# Designing a minibinder for a GYD domain

Target, a GYD domain superfamily protein: MGTYVILSTLTDEGRKTIKEKPSRILEVNKELEKMGVKVKEQYALLGPYDFVSIVDAKDNETIMKMSVELGSRGSVQLLTLAGLPVADFVKKIK

Starting minibinder: HHESPAEREARARRFIRRIQRIKRRFQRSRSRREKRRLARQAIRLFERFGDPDLRAETAFLQFLTVAARDPEIARILREWLERLSQ

Here is the predicted structure of the unmutated complex.
């Protein structure tokens, strides 16, 4: 199980879709959960990114599959950061 | 031979630099042949790297997202991921 931070920027196509159907954001979250990517927290942002999502995925392969799937749709650009809880990081470095 | 923490860090840094270079070349390329070659090179580097490192994983995920915007490359990546699954 791994934790990832996803910073998203809508493309022009993505912006048109969200304007017409804002609930599409939540539908995509459900699609990700079916792929094994659980969205724990998600915020709409003001600034250079449009959304931040904190997700858990079972393994690296699951998040790689998500990255290819979302990349191919052309609605968003993703910056996906692999991470771990700070407590676990501290234990790792002693 | 057992890899020291310093050797592991250096290997991870080299991997990250190489993947970032491949990503930049991929983004600038207009050649389908070159894009296929770069994607396969990134796959080989990832497979050879083998050791989980959070920064290395992040760099590779960034490449996957960028490369998958090209439909032919997305197909190559999906086929590769299917082989990893089994």

All structures and binding effects here are computed predictions, not measurements.

## The start of binder helix 3

Design 1. Binder E57 hydrogen-bonds to target Y4 and N60 and rests against A82. What does E57L do to binding?

Prediction: Enhanced binding, so this becomes the parent, the design that receives further mutations. Leucine packs against Y4 and N60 without hydrogen bonds, while binder Q62 gains one to the target's T80 backbone. Partly burying a charge may have cost more than glutamate's bonds repaid.

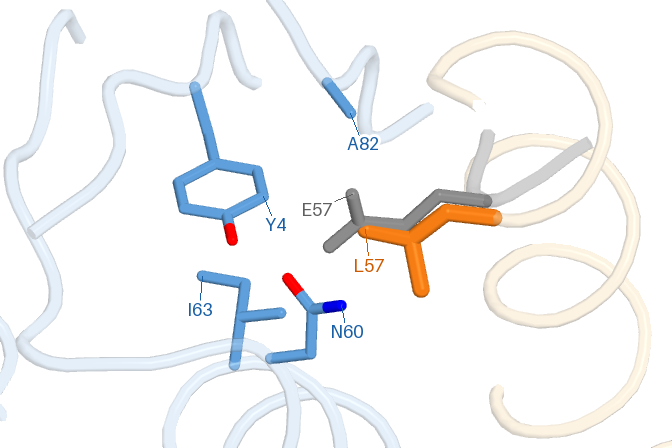
E57L beside target Y4, N60, I63 and A82, with the old side chain gray, the new orange and the target blue. Each close-up shows one of several predicted models, with close polar atoms joined by dashes; the text goes by what most predictions agree on, which may be fewer bonds.

Design 2. Binder L54 lies against target A82, G83 and L84. Is L54N expected to enhance or reduce affinity?

Prediction: Neither, and the parent stays. Asparagine reaches only A82, suggesting that leucine's other contacts add little.

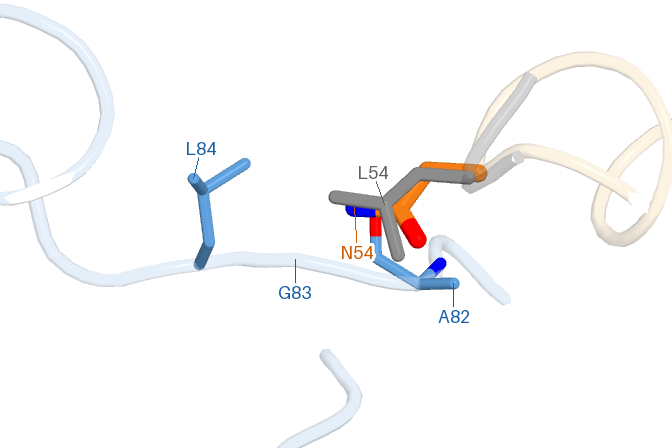
L54N with target A82, G83 and L84.

## Binder helix 4 and its neighbours

Design 3. Binder A74 grazes target V68 and S72, while binder R78 forms a salt bridge with target E69 and a hydrogen bond with S72. Gain, loss or no change from A74N with R78Q?

Prediction: A large loss. N74 bonds to the target's V68 backbone, but Q78 merely rests on V68. Losing arginine's charge and reach is a plausible cause, though neither mutation is tested alone.

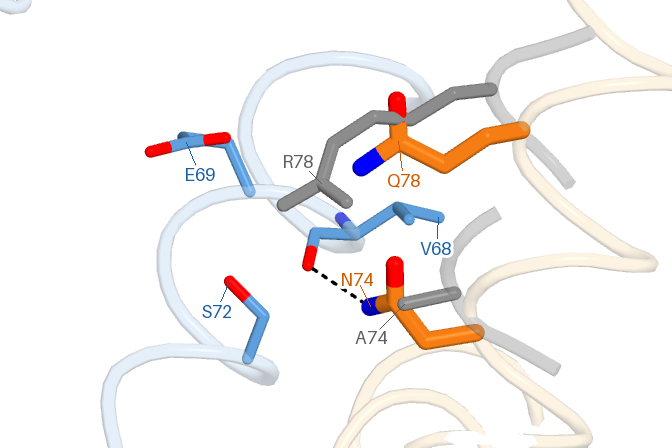
R78Q and A74N with target V68, E69 and S72.

Design 4. Binder L64 covers target M64 and V68, binder A74 skims V68 and S72, and binder L84 brushes E61 and M64. If we make L64W, A74Y and L84N, do we lose affinity?

Prediction: Yes, it falls sharply. The binder cannot be placed reliably, so its contacts are unknown. The two large rings may crowd the target's helix.

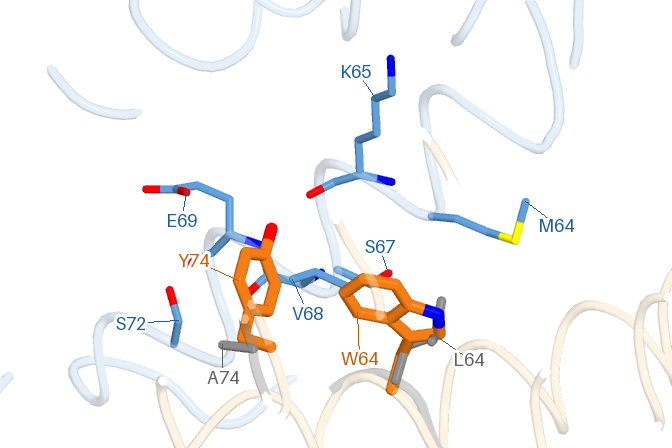
A74Y and L64W laid onto the parent's pose, near target M64, V68 and S72.

Design 5. Binder L81 sits on target M64, K65 and V68, and binder L84 just reaches E61 and M64. How does binding respond to L81M with L84F?

Prediction: Reduced binding. Methionine keeps leucine's partners and phenylalanine packs on E61 and M64, though binder Q62 loses its bond to target T80. The local contacts do not explain the decline.

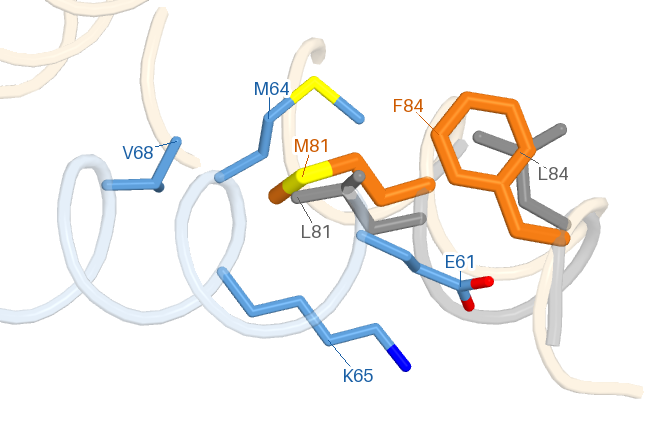
L81M and L84F with target E61, M64, K65 and V68.

Design 6. Binder E82 has only a glancing contact with target K65. Should E82D raise or lower affinity?

Prediction: Neither, so the parent stays. Aspartate makes no lasting contact, and binder S85 loses a hydrogen bond to target E61. This edge seems to contribute little.

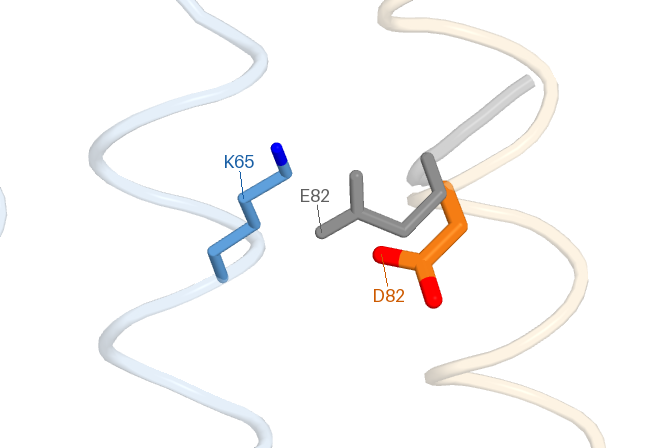
E82D with target K65.

Design 7. Binder R69 skirts target T11, G71, G74 and Q77. Binder R78 bonds to target E69 and S72, and binder L81 covers M64, K65 and V68. Gain, loss or no change from R69S, R78E and L81R?

Prediction: A large loss, with no dependable placement. E78 could repel target E69, and R81 would bring a charge onto a greasy patch beside target K65. Either might contribute.

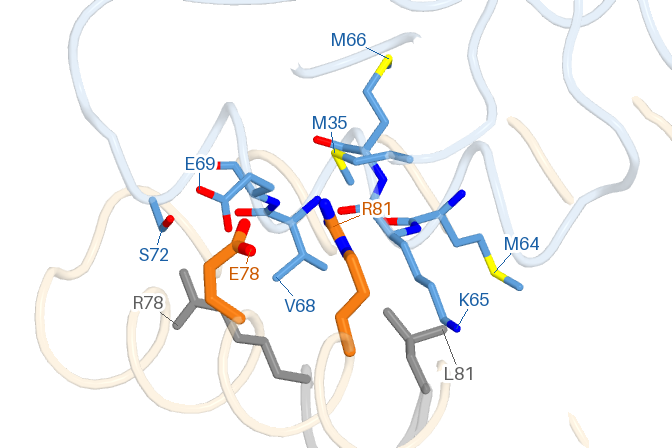
L81R and R78E laid onto the parent's pose, near target M64, K65, V68 and E69.

## Binder helix 3 along the target's strands

Design 8. Binder L57 rests on target Y4 and N60. Does L57I cost affinity?

Prediction: No, affinity is kept, as is the parent. Isoleucine touches N60 but not Y4, so nonpolar character may matter more than exact shape.

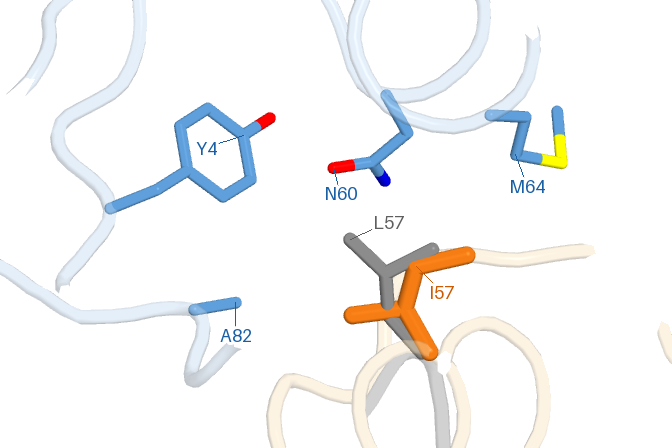
L57I with target Y4, N60, M64 and A82.

Design 9. In the binder, F46 meets target M64, L57 meets Y4 and N60, and S85 hydrogen-bonds to E61 and K65. What follows for binding from F46Y, L57K and S85V?

Prediction: Greatly reduced binding. Y46 still meets M64, K57 adds contact with A82 and a bond to N60, and V85 only grazes K65. Restoring a charge at 57 may hurt, as may losing serine's bonds.

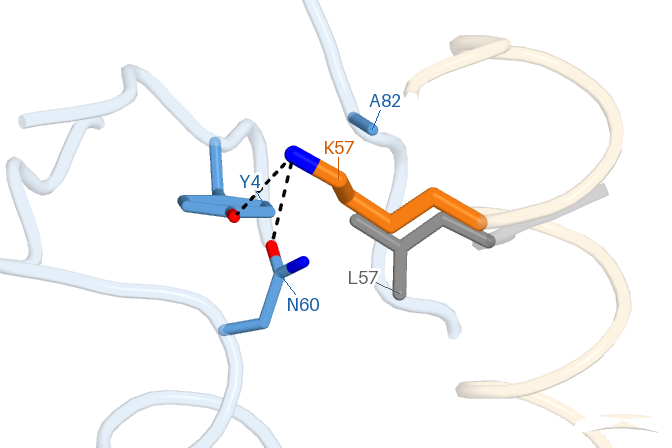
L57K with target Y4, N60 and A82.

Design 10. Binder Q62 lies on target L79 and bonds to the T80 backbone, while binder T65 touches L78. Are Q62N and T65S together expected to enhance or reduce affinity?

Prediction: Enhance it, making this the parent. N62 keeps both interactions, and S65 adds target S67. Smaller side chains may let the helix settle better, but the credit cannot be divided.

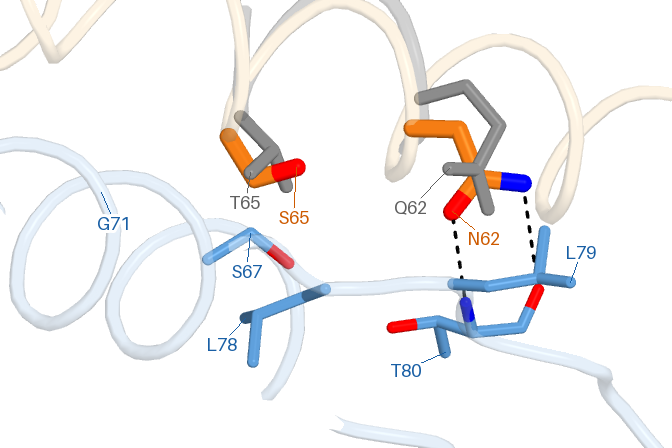
Q62N and T65S with target S67, L78, L79 and T80.

Design 11. Binder L54 now touches only target A82. Binder T58 rests on target L81 and bonds to the A82 backbone. Gain, loss or no change from L54N with T58S?

Prediction: No change, and the parent stays. Those contacts persist, and S58 gains a bond to the target's T80 backbone as binder N62 loses one, perhaps an even trade.

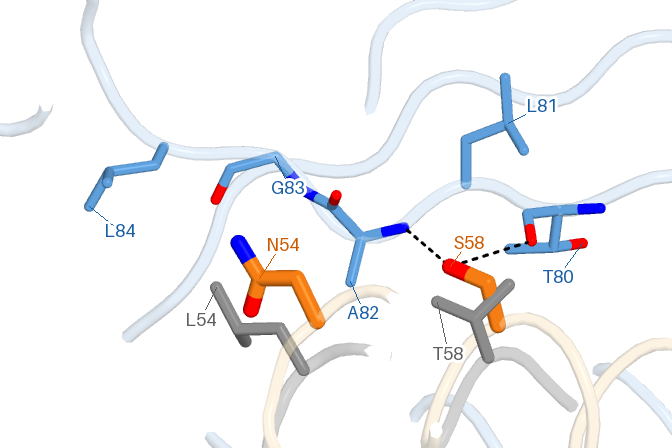
T58S and L54N with target T80, L81 and A82.

Design 12. Binder L54 touches target A82, binder L61 nestles among Y4, I63, M64 and T80, and binder S65 meets S67 and L78. If we make L54N, L61F and S65V, do we lose affinity?

Prediction: No, we gain it, and this becomes the parent. N54 bonds to the target's A82 backbone, F61 additionally reaches N60, and V65 keeps serine's partners. Binder T58 takes over the T80 backbone bond from N62, and binder R69 gains a salt bridge with target E13. Since L54N was neutral earlier, fuller nonpolar packing at 61 or 65 is the likelier cause.

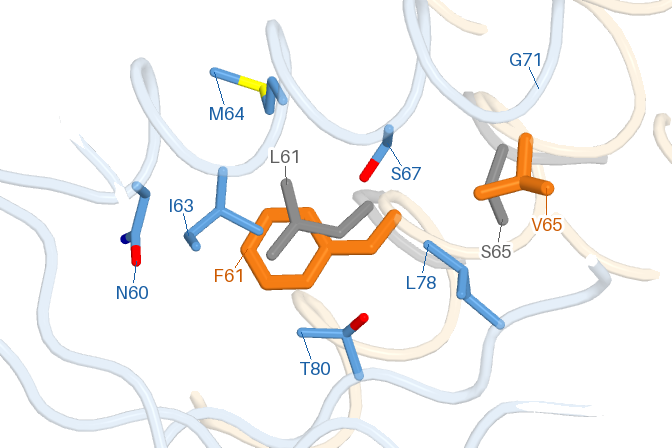
L61F and S65V with target N60, I63, M64, S67, L78 and T80.

## Facing the target's helix

Design 13. Binder A68 sits against target V68, G71 and S72. What does A68M mean for binding?

Prediction: Greatly reduced binding, with no reliable placement. Target G71 lets the helices approach closely, probably leaving no room for methionine.

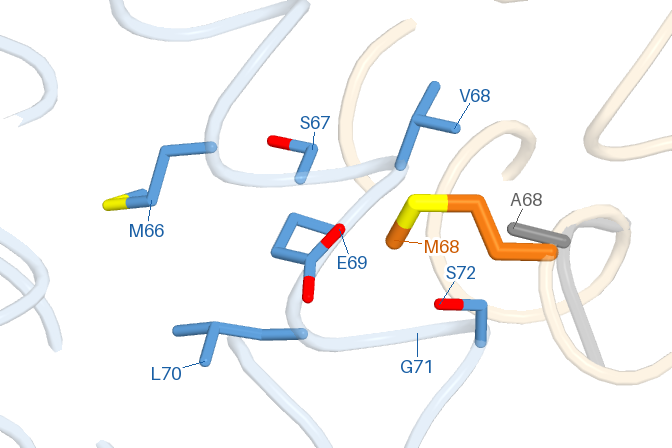
A68M laid onto the parent's pose, near target V68, G71 and S72.

Design 14. Binder F61 fills the pocket of target Y4, N60, I63, M64 and T80. Binder W80 leans on M64, and binder S85 now only brushes E61 and K65. Should F61N, W80T and S85R enhance or reduce affinity?

Prediction: Reduce it greatly. N61 trades its pocket contacts for a hydrogen bond to target S67, while T80 and R85 on the binder make no lasting contact. Stripping two rings from around target M64 is the probable cause.

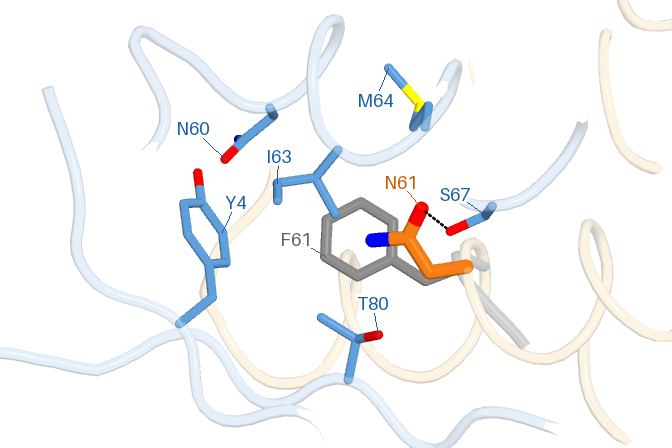
F61N with target Y4, N60, I63, M64, S67 and T80.

Design 15. Binder F61 occupies that same pocket, binder L64 covers target M64, S67 and V68, and binder L81 covers M64, K65 and V68. Gain, loss or no change from F61Y, L64N and L81Y?

Prediction: A large loss, and the binder's position is uncertain. Each mutation brings a polar group to a largely nonpolar surface, which may make burial costly.

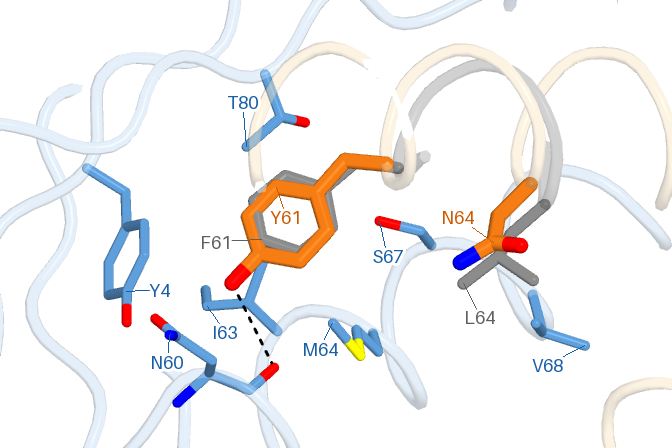
F61Y and L64N laid onto the parent's pose, near target Y4, I63, M64 and V68.

Design 16. Binder V65 touches target S67 and L78, and binder R78 bonds to E69 and S72. Do V65Q and R78N cost affinity?

Prediction: Yes, affinity falls. Q65 bonds to the target's V76 and L78 backbone, but N78 scarcely reaches V68. The new bonds may not repay the lost salt bridge.

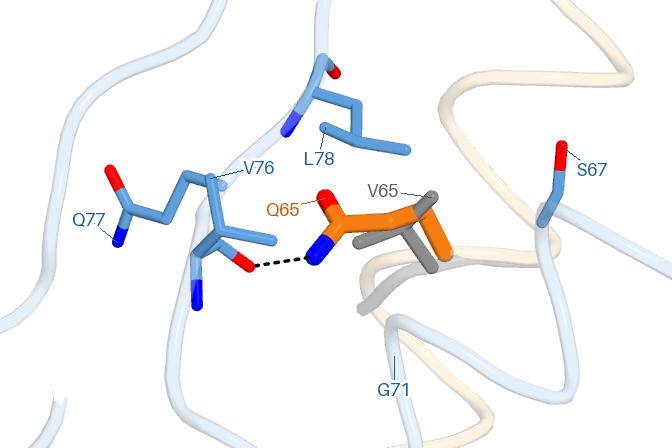
V65Q with target S67, G71, V76, Q77 and L78.

## What this target wants

Design 12 is the best overall, predicted to bind far better than the start. It carries L54N, E57L, L61F, Q62N and T65V.

Final sequence: HHESPAEREARARRFIRRIQRIKRRFQRSRSRREKRRLARQAIRLFERFGDPDNRALTAFFNFLVVAARDPEIARILREWLERLSQ

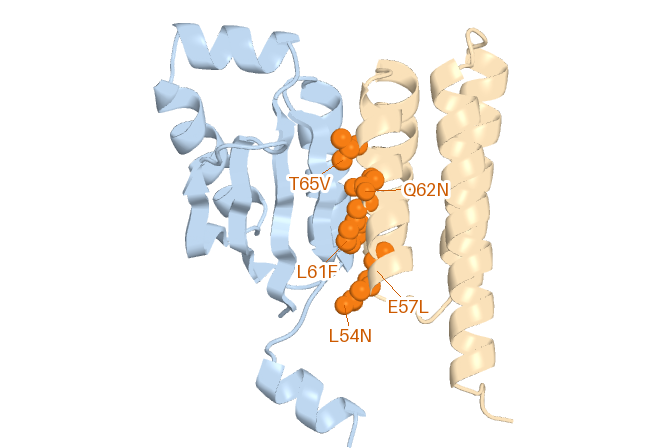
The final complex, with the target pale blue, the binder pale orange and mutated side chains as orange spheres.

The predictions favor a nonpolar core around target M64 and V68, supplied by binder F46, F60, F61, L64, L77, W80 and L81. They favor leucine or isoleucine at binder 57, a compact residue at 65 and tiny alanine at 68.

Around that core, they favor binder R78 paired with target E69, although every replacement of it came with other mutations. Threonine or serine at binder 58 can bond to the target's strand backbone, while binder 54 and 82 tolerate the changes tried.

Avoid bulk at binder 68, and be wary of charge at 57 or polar groups and oversized rings in the core. In these predictions, extra hydrogen bonds do not reliably make up for lost packing or a lost salt bridge.